# Mutating a nanobody against the G domain of human GIMAP8

The target was the AIG1-type G domain of human GTPase IMAP family member 8 (GIMAP8).

Target sequence: MSELRLLLLGKCRSGKSATGNAILGKHVFKSKFSDQTVIKMCQRESWVLRERKVVVIDTPDLFSSIACAEDKQRNIQHCLELSAPSLHALLLVIAIGHFTREDEETAKGIQQVFGAEARRHIIIVFTRKDDLGDDLLQDFIEKNKPLKQLVQDYEGRYCIFNNKTNSKDEQITQVLELLRKVESLVNTNGGPYHVNFKTEGSR

Starting nanobody (VHH) sequence: QLQLVESGGGLVQAGGSMRLSCAASGSIDLYAVGWHRQAPGKQRELVAAILETFTYVDDSVKGRFTISRDNTKNTVYLQMNSLKVEDTAVYYCARFDPGSVSGKTYWGQGTQVTVSS

Modelled complex:
Amino acid sequence: MSELRLLLLGKCRSGKSATGNAILGKHVFKSKFSDQTVIKMCQRESWVLRERKVVVIDTPDLFSSIACAEDKQRNIQHCLELSAPSLHALLLVIAIGHFTREDEETAKGIQQVFGAEARRHIIIVFTRKDDLGDDLLQDFIEKNKPLKQLVQDYEGRYCIFNNKTNSKDEQITQVLELLRKVESLVNTNGGPYHVNFKTEGSR
Amino acid sequence: QLQLVESGGGLVQAGGSMRLSCAASGSIDLYAVGWHRQAPGKQRELVAAILETFTYVDDSVKGRFTISRDNTKNTVYLQMNSLKVEDTAVYYCARFDPGSVSGKTYWGQGTQVTVSS
């Protein structure tokens, strides 16, 4: 049985935990920025007709300017530990209409922690689809030069979520689209991203 | 414009089987396609959906219904087994464009399925 291992990354209030819950089809993650000393990981088996297991790793804001350096290092180490041995995709969660310097700093931090090779395993997940109104997401990206550059850095790999939707259709189809993109990315890359993580005494 | 045409509906005895087809006038291989049903006096509900190899089947029909696709014919199928009277409904096919494209939904005209006791 193959599984898809997905790491959620993004600034505080980007919608990471809600995205994880949408992917798993169950309310298991809580977003708690005020609890900066605790990293929360939840593994959830999500049933698809093909019996494909989906594992989601949720994180606090690993690159917060508010958290002290010691807390950030501990959370990064725990993230690497939970992500090992590999990730089928890294999901950079960005809220539409709230793209800021913090999102740019998060993207830089991902490269510093996971290395430049991780870039080809990143898919952007835009949240708050309802903030688009009738506009197309592509037009929104084109109007924001730093966001356009970020999308280009990941070779146009993105999808969009409405985490507040009550539509069963939208709940299901947005997850199917993400899983399709993850599988396509793994195939293009010839495999998952391998996490370099060493425990004491291992090698 | 994209047209979706459902076929294969009709009258069937409880416990029987039926296969519905949804033929599209254009490509569906990169789009989610769903089967919905609407029983008399009820709201339309998603029964199953497929995108490439990933599928969803609603709990109410899990184990009885299977969704599949044939990209060479631009067609999605709903195999319905062990049919029950409560499966009686008009069945609709829909293609869902992702928000990164258009975000629009394209509906077929529907096909009647009637399950008699």

The site centred on the target's helical stretch from K168 to S184, where charged residues surround the nonpolar I172, L176 and L179, with L4 and the L49–R52 loop nearby. Numbering is sequential along each chain and follows no antibody scheme. All structures and binding outcomes were computed, not measured. Each trial mutated the working design, the best binder up to that point.

## Trial 1. P98L+G99V

In the binder's CDR3, P98 rested against target E177, and G99 grazed target K129 and I160. After P98L+G99V, the binder was predicted to bind more loosely, and the pair was discarded. The pose shifted, placing L98 on target D169 and T173 and V99 on E177. Some framework packing was lost, which may explain the decline.

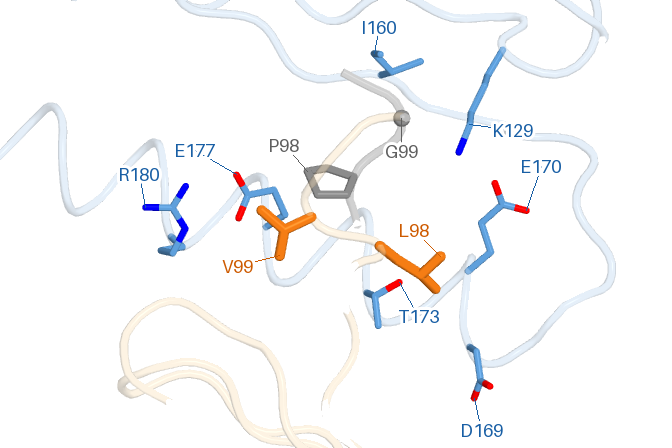
P98L+G99V near target D169, T173 and E177, with old side chains gray, new ones orange and target residues blue. These views use one predicted model apiece and draw its polar contacts as dashes; some don't hold up in repeat predictions, and the text doesn't count them.

## Trial 2. T53D+S100T

T53, in CDR2, hydrogen-bonded to target E183, while S100, in CDR3, brushed target Y158 and I160. The computed verdict on T53D+S100T was neutral, and neither mutation was kept. D53 had no steady partner, whereas T100 lay against target Y158, C159 and I160, so a loss and a gain may have cancelled.

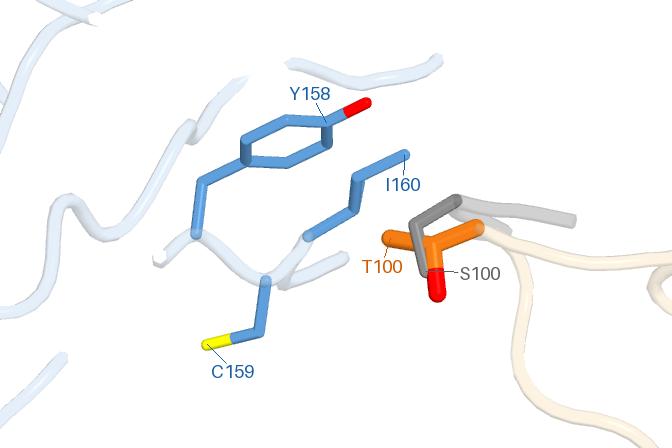
S100T beside target Y158, C159 and I160.

## Trial 3. L30N+V57Y

L30, in CDR1, scarcely reached target E177 and R180, and V57, in CDR2, had no stable contact. Adding L30N+V57Y was expected to leave binding unchanged, so the starting design stayed. N30 remained marginal and Y57 only skimmed target E45 and S46, suggesting that both positions were peripheral.

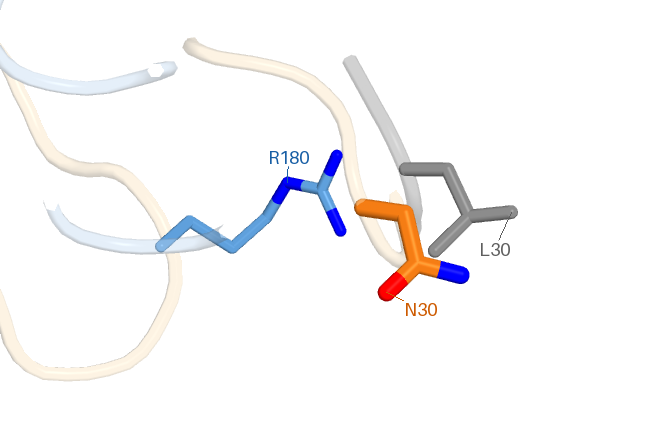
L30N beside target R180.

## Trial 4. F54R+T55A+V101Q

In CDR2, F54 nestled among target L4, L179, R180 and E183, and T55 touched target L49; V101, in CDR3, had no steady partner. The F54R+T55A+V101Q variant was predicted to bind far less strongly than the working design and was dropped. R54 formed a salt bridge with target E183 but lost L4 and approached the like charge of target R52. A55 met target R50, and Q101 stayed free. Placing a charge among leucines was a plausible cost, though it was not tested alone.

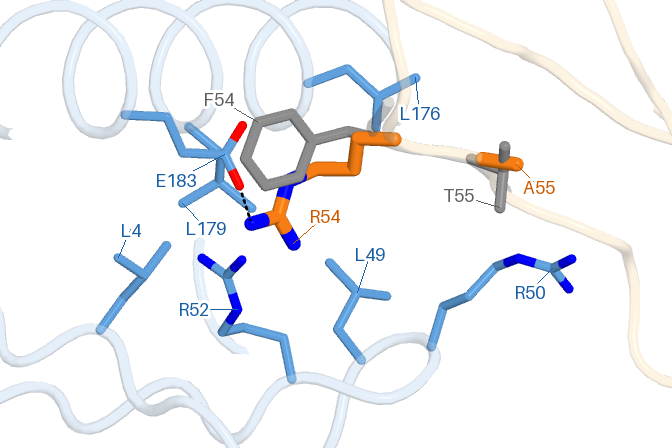
F54R+T55A among target L4, R50, R52, L179 and E183.

## Trial 5. F96L+S100R

F96, in CDR3, lay on target D169 and T173, while S100 made only glancing contact with target Y158 and I160. After F96L+S100R, predicted binding was tighter, and this became the working design. L96 kept both partners, and R100 reached target K129 and E170. The long, positive side chain may have suited acidic E170 despite the nearby lysine, but the two mutations' contributions could not be separated.

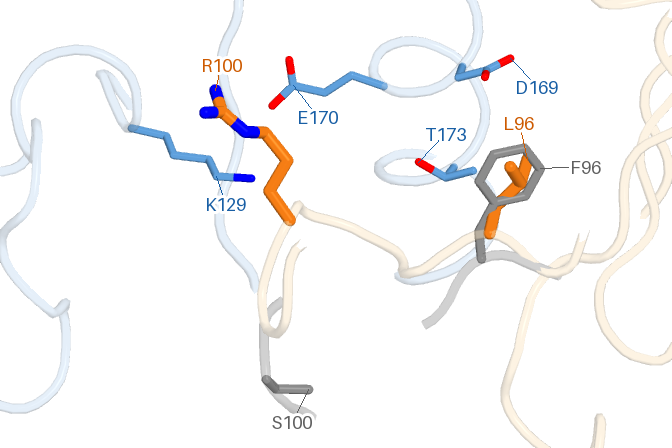
F96L+S100R near target K129, D169, E170 and T173, with the old binder superimposed on the new pose.

## Trial 6. V57Y+P98L

Binder V57 now grazed target R50, and P98 still rested on target E177. The modelled verdict on V57Y+P98L was neutral, and the pair was not retained. Y57 found no lasting contact. L98 lay against target D169, E170 and T173 and hydrogen-bonded through its backbone to K129, but lost packing at binder L30 and L96 perhaps offset this.

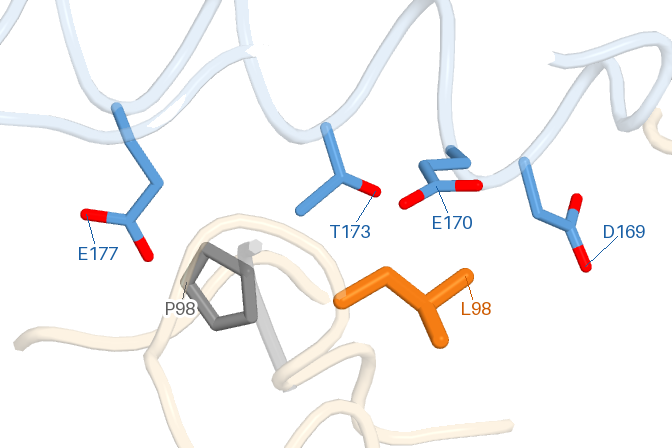
P98L beside target D169, E170, T173 and E177.

## Trial 7. L51Y+G99Y

L51, in CDR2, sat against target L176, E177 and R180, while G99 brushed target K129. Adding L51Y+G99Y was expected to make binding far weaker, and both were rejected. Y51 kept those neighbours and hydrogen-bonded to E177 and R180, and Y99 engaged target Y158 and K181. These richer contacts did not explain the loss, although two bulky rings may have strained the fit.

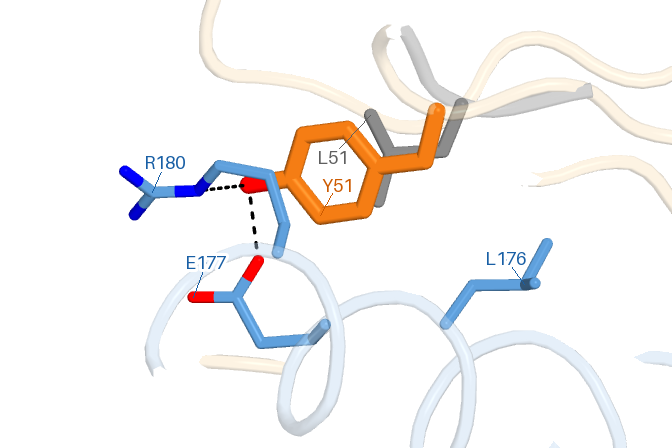
L51Y against target L176, E177 and R180.

## Trial 8. P98Q+R100D

Binder P98 contacted target E177, and R100 lay along target K129 and E170. The P98Q+R100D variant was predicted to bind about as strongly as the working design, which stayed. Q98 hydrogen-bonded to target E177, while D100 formed a salt bridge with target K181 but sat near acidic E177. With mixed charges on this surface, either sign at position 100 apparently met both attraction and repulsion.

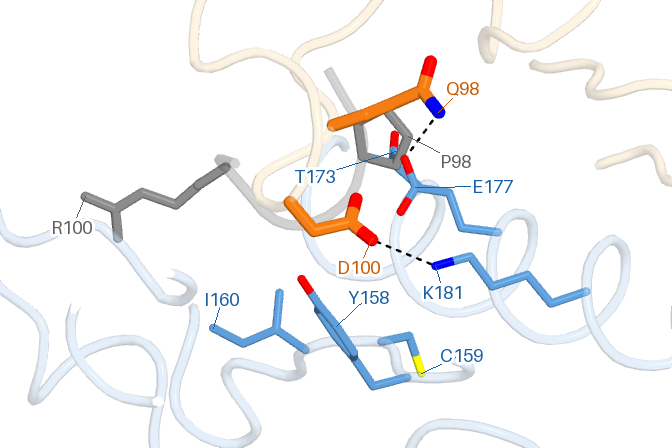
P98Q+R100D near target T173, E177 and K181, with the old binder superimposed on the new pose.

## Trial 9. L30N+E52R+G103V

Binder L30 and the CDR2 residue E52 both leaned on target R180; G103, in CDR3, had no steady contact. After L30N+E52R+G103V, predicted binding was slightly tighter, and all three were carried forward. Binder R52 formed a salt bridge with target E183 and a hydrogen bond with S184, despite lying close to positive R180. V103 reached target E170 and T173, while N30 largely withdrew. Either new set of contacts could have supplied the small gain.

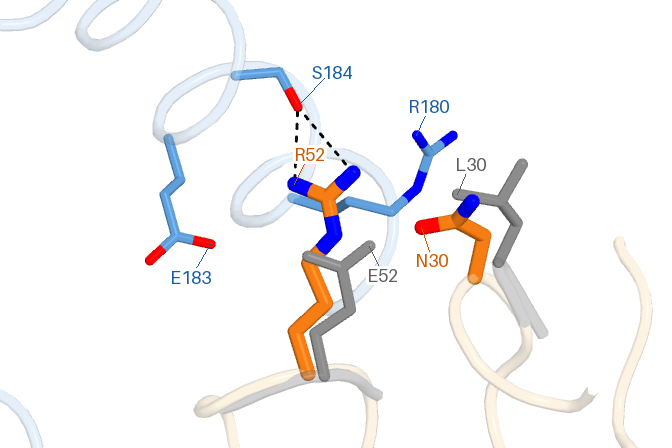
L30N+E52R beside target R180, E183 and S184.

## Trial 10. L51T+R52G+V101N

Binder L51 touched target L176 and R180, binder R52 engaged target R180, E183 and S184, and V101 skimmed target K129 and E170. The computed verdict on L51T+R52G+V101N was a large loss, and the set was discarded. T51 kept only L176, G52 lost the salt bridge and hydrogen bond, and N101 remained marginal. Shortening two adjacent CDR2 side chains probably removed more than new hydrogen bonds elsewhere restored.

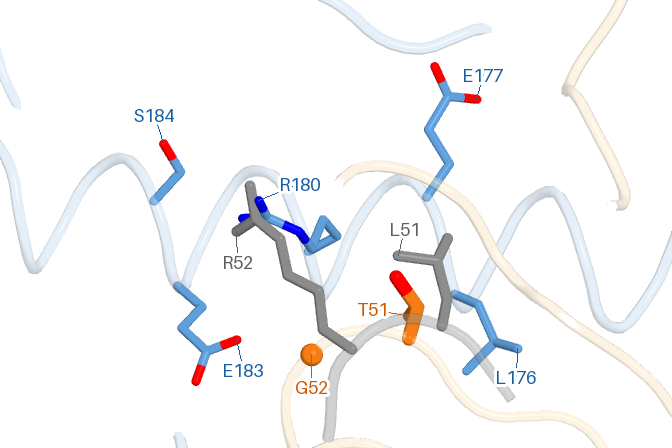
L51T+R52G near target L176, R180, E183 and S184.

## Trial 11. L51M+P98A

Binder L51 lay on target L176 and R180, and P98 on target T173 and E177. Adding L51M+P98A was expected to make little difference to binding, and neither was kept. In a shifted pose, M51 covered target L176, E177 and R180, and the A98 backbone hydrogen-bonded to target K129 and T173, while V103 lost its packing. Flexible, nonpolar methionine seemed a reasonable substitute for leucine.

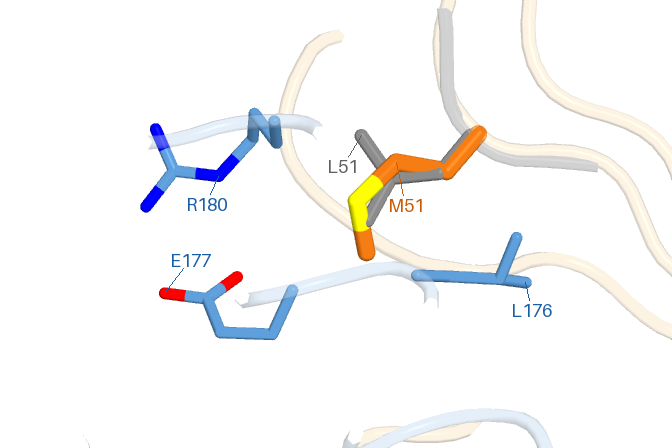
L51M against target L176, E177 and R180.

## Trial 12. P98L+S102G

In CDR3, P98 rested on target T173 and E177, and S102 lightly touched target K129 and E170. The P98L+S102G variant was predicted to bind more strongly than the working design and replaced it. L98 spanned target T173, Q174 and E177, G102 stayed peripheral, and R100 gained a hydrogen bond to the backbone of target G133. Since earlier pairs containing P98L had brought no gain, any benefit of leucine probably depended on the surrounding loop, perhaps on the flexibility of glycine.

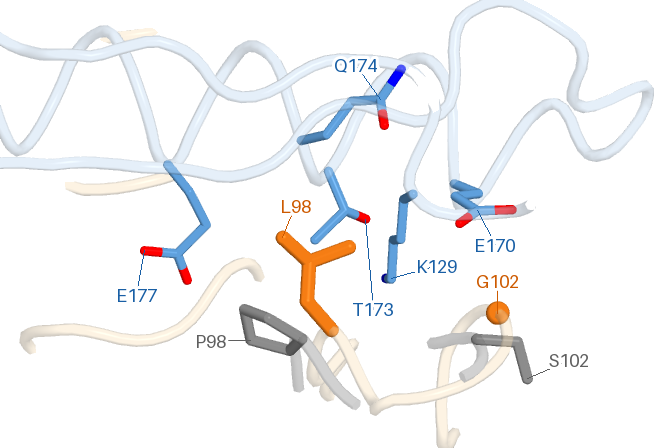
P98L+S102G near target K129, E170, T173, Q174 and E177.

## Trial 13. R52N+T55V

Binder R52 contacted target R180, E183 and S184, and T55 lay against target R50. After R52N+T55V, the binder was predicted to bind much as before, and the working design stood. N52 retained only the packing on R180, and V55 still met R50. The salt bridge thus appeared dispensable, possibly because repulsion from R180 vanished with it and hydrogen bonds formed elsewhere.

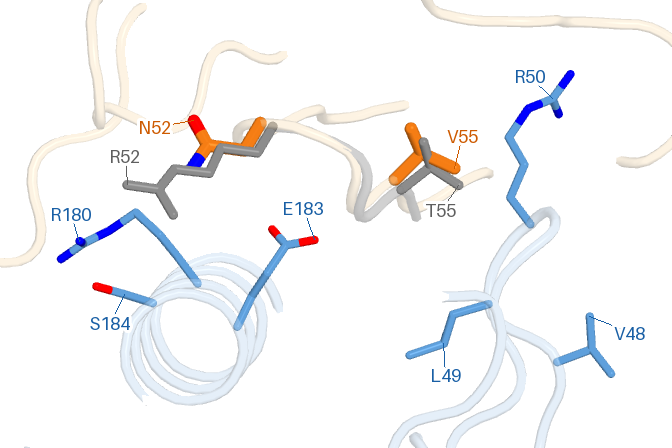
R52N+T55V near target R50, R180, E183 and S184.

## Trial 14. L51Q+F54V+T55V

Binder L51 covered target L176, E177 and R180, F54 sat among target L4, L179 and E183, and T55 touched target R50. The modelled verdict on L51Q+F54V+T55V was a loss, and the set was dropped. Q51 hydrogen-bonded to E177 and V55 kept R50, but V54 reached only L176 and L179, and binder R52 lost its polar bonds. As T55V had appeared in a neutral pair, the smaller residue at 54 or the polar one at 51 was the likelier cause.

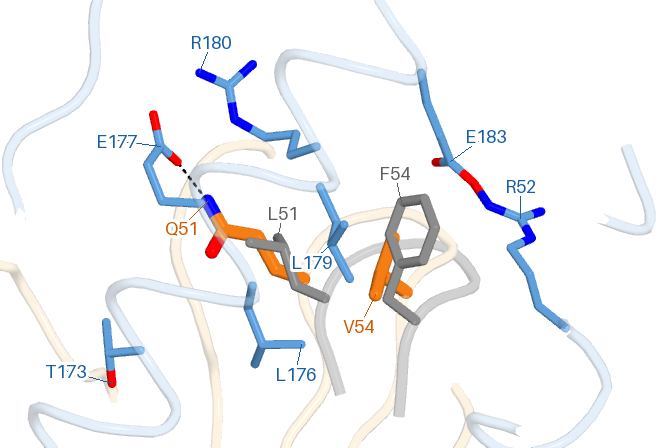
L51Q+F54V among target L176, E177, L179, R180 and E183.

## Trial 15. L51S+R100Y+G102R

Binder L51 rested on target L176, E177 and R180, R100 hydrogen-bonded to the target backbone at G133 and D134, and G102 grazed target K129 and E170. Adding L51S+R100Y+G102R was expected to weaken binding greatly, and the variant was rejected. Its pose was too uncertain for contacts to be assigned. Losing both leucine packing and arginine hydrogen bonds was one possible explanation.

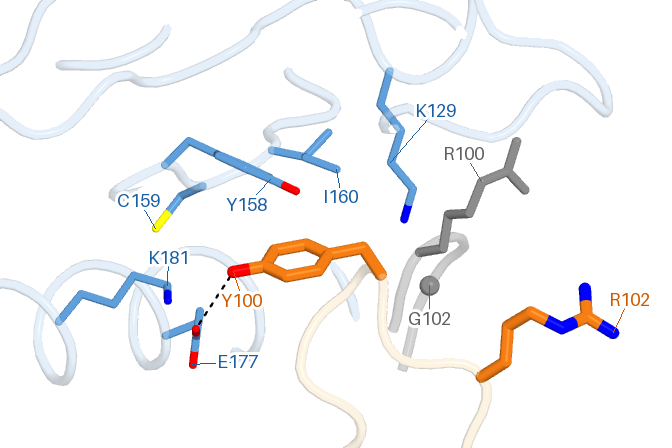
R100Y+G102R with target K129, Y158, I160, E177 and K181, the old binder superimposed on the new pose.

## Trial 16. F54Y+V103T

Binder F54 contacted target L4, L179 and E183, and V103 lay on target D169 and E170. The F54Y+V103T variant was predicted to bind far less strongly than the working design and was not kept. Y54 held its neighbours, added target L49 and hydrogen-bonded to target R52, but T103 disengaged, and binder H36, L46 and L51 each lost some packing. Either added hydroxyl may have unsettled the wider interface.

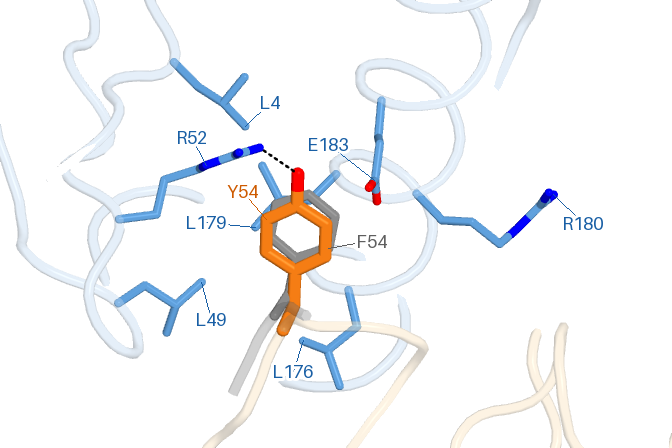
F54Y among target L4, L49, R52, L179 and E183.

## Trial 17. T53D+F54I+L96Y

Binder T53 brushed target R50 and E183, F54 pressed against target L4, L179 and E183, and L96 skimmed target D169 and T173. After T53D+F54I+L96Y, predicted binding was far looser, and the set was discarded. No reliable pose emerged to explain this, although loss of the aromatic ring may have contributed.

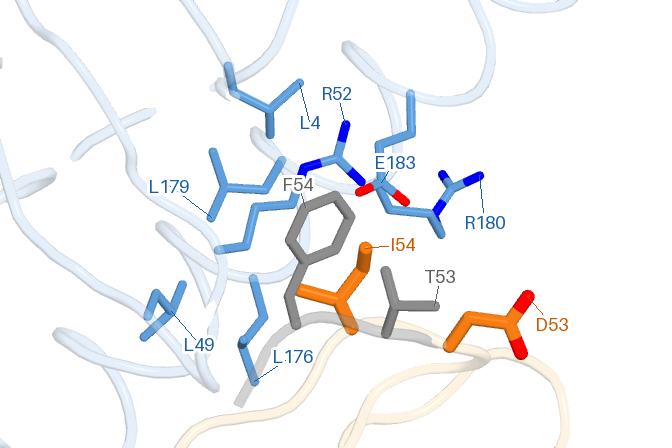
T53D+F54I with target L4, L49, R52, L179 and E183.

## Trial 18. L51D+F54E+Y56Q

In CDR2, L51 met target L176, E177 and R180, F54 met target L4, L179 and E183, and Y56 lay on target I172. The computed verdict on L51D+F54E+Y56Q was a large loss, leaving the working design unchanged. The binder could not be placed with confidence. Carboxylates would presumably have been ill suited to a patch of leucines bordered by glutamates.

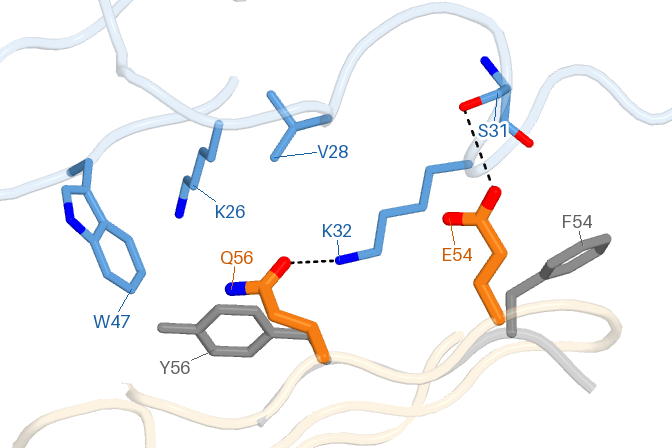
F54E+Y56Q with target K26, V28, S31, K32 and W47, the old binder superimposed on the new pose.

## The final design and the target's preferences

The best design came from trial 12 and carried L30N+E52R+F96L+P98L+S100R+S102G+G103V. It was predicted to bind far better than the starting nanobody, through a confidently modelled interface.

Final sequence: QLQLVESGGGLVQAGGSMRLSCAASGSIDNYAVGWHRQAPGKQRELVAAILRTFTYVDDSVKGRFTISRDNTKNTVYLQMNSLKVEDTAVYYCARLDLGRVGVKTYWGQGTQVTVSS

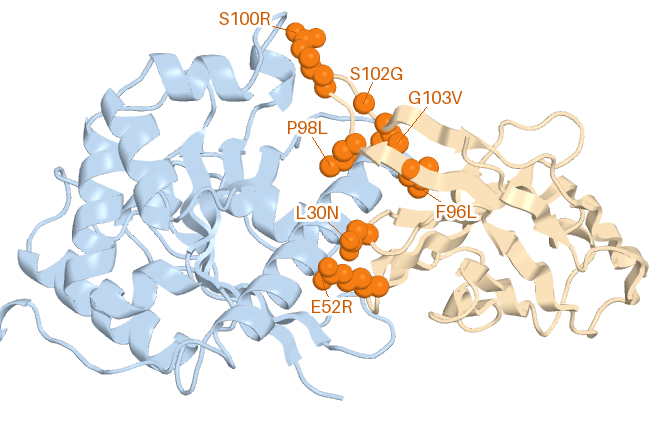
The final complex, with the target pale blue, the binder pale orange and side chains that differ from the start as orange spheres.

The predictions favored a nonpolar CDR2 core: leucine or methionine at binder position 51 against target L176 and R180, and phenylalanine at 54 against target L4 and L179. Binder Y56 and framework L46 covered target I172, and framework H36 hydrogen-bonded to target D169, although their individual importance was untested. Arginine at binder position 52 reached target E183, but asparagine appeared to serve about as well.

In CDR3, the favored combination placed L98 along target T173, Q174 and E177, R100 at the backbone of target G133 and D134, and V103 on target D169 and E170, with leucine at 96 and glycines at 99 and 102.

The predictions argued against replacing binder F54, even with tyrosine, against polar, charged or aromatic residues at 51, and against enlarging G99. Every variant with such a change fared worse, though each carried other mutations too. Extra hydrogen bonds and salt bridges were a poor guide to predicted binding when they came with changes to this nonpolar core.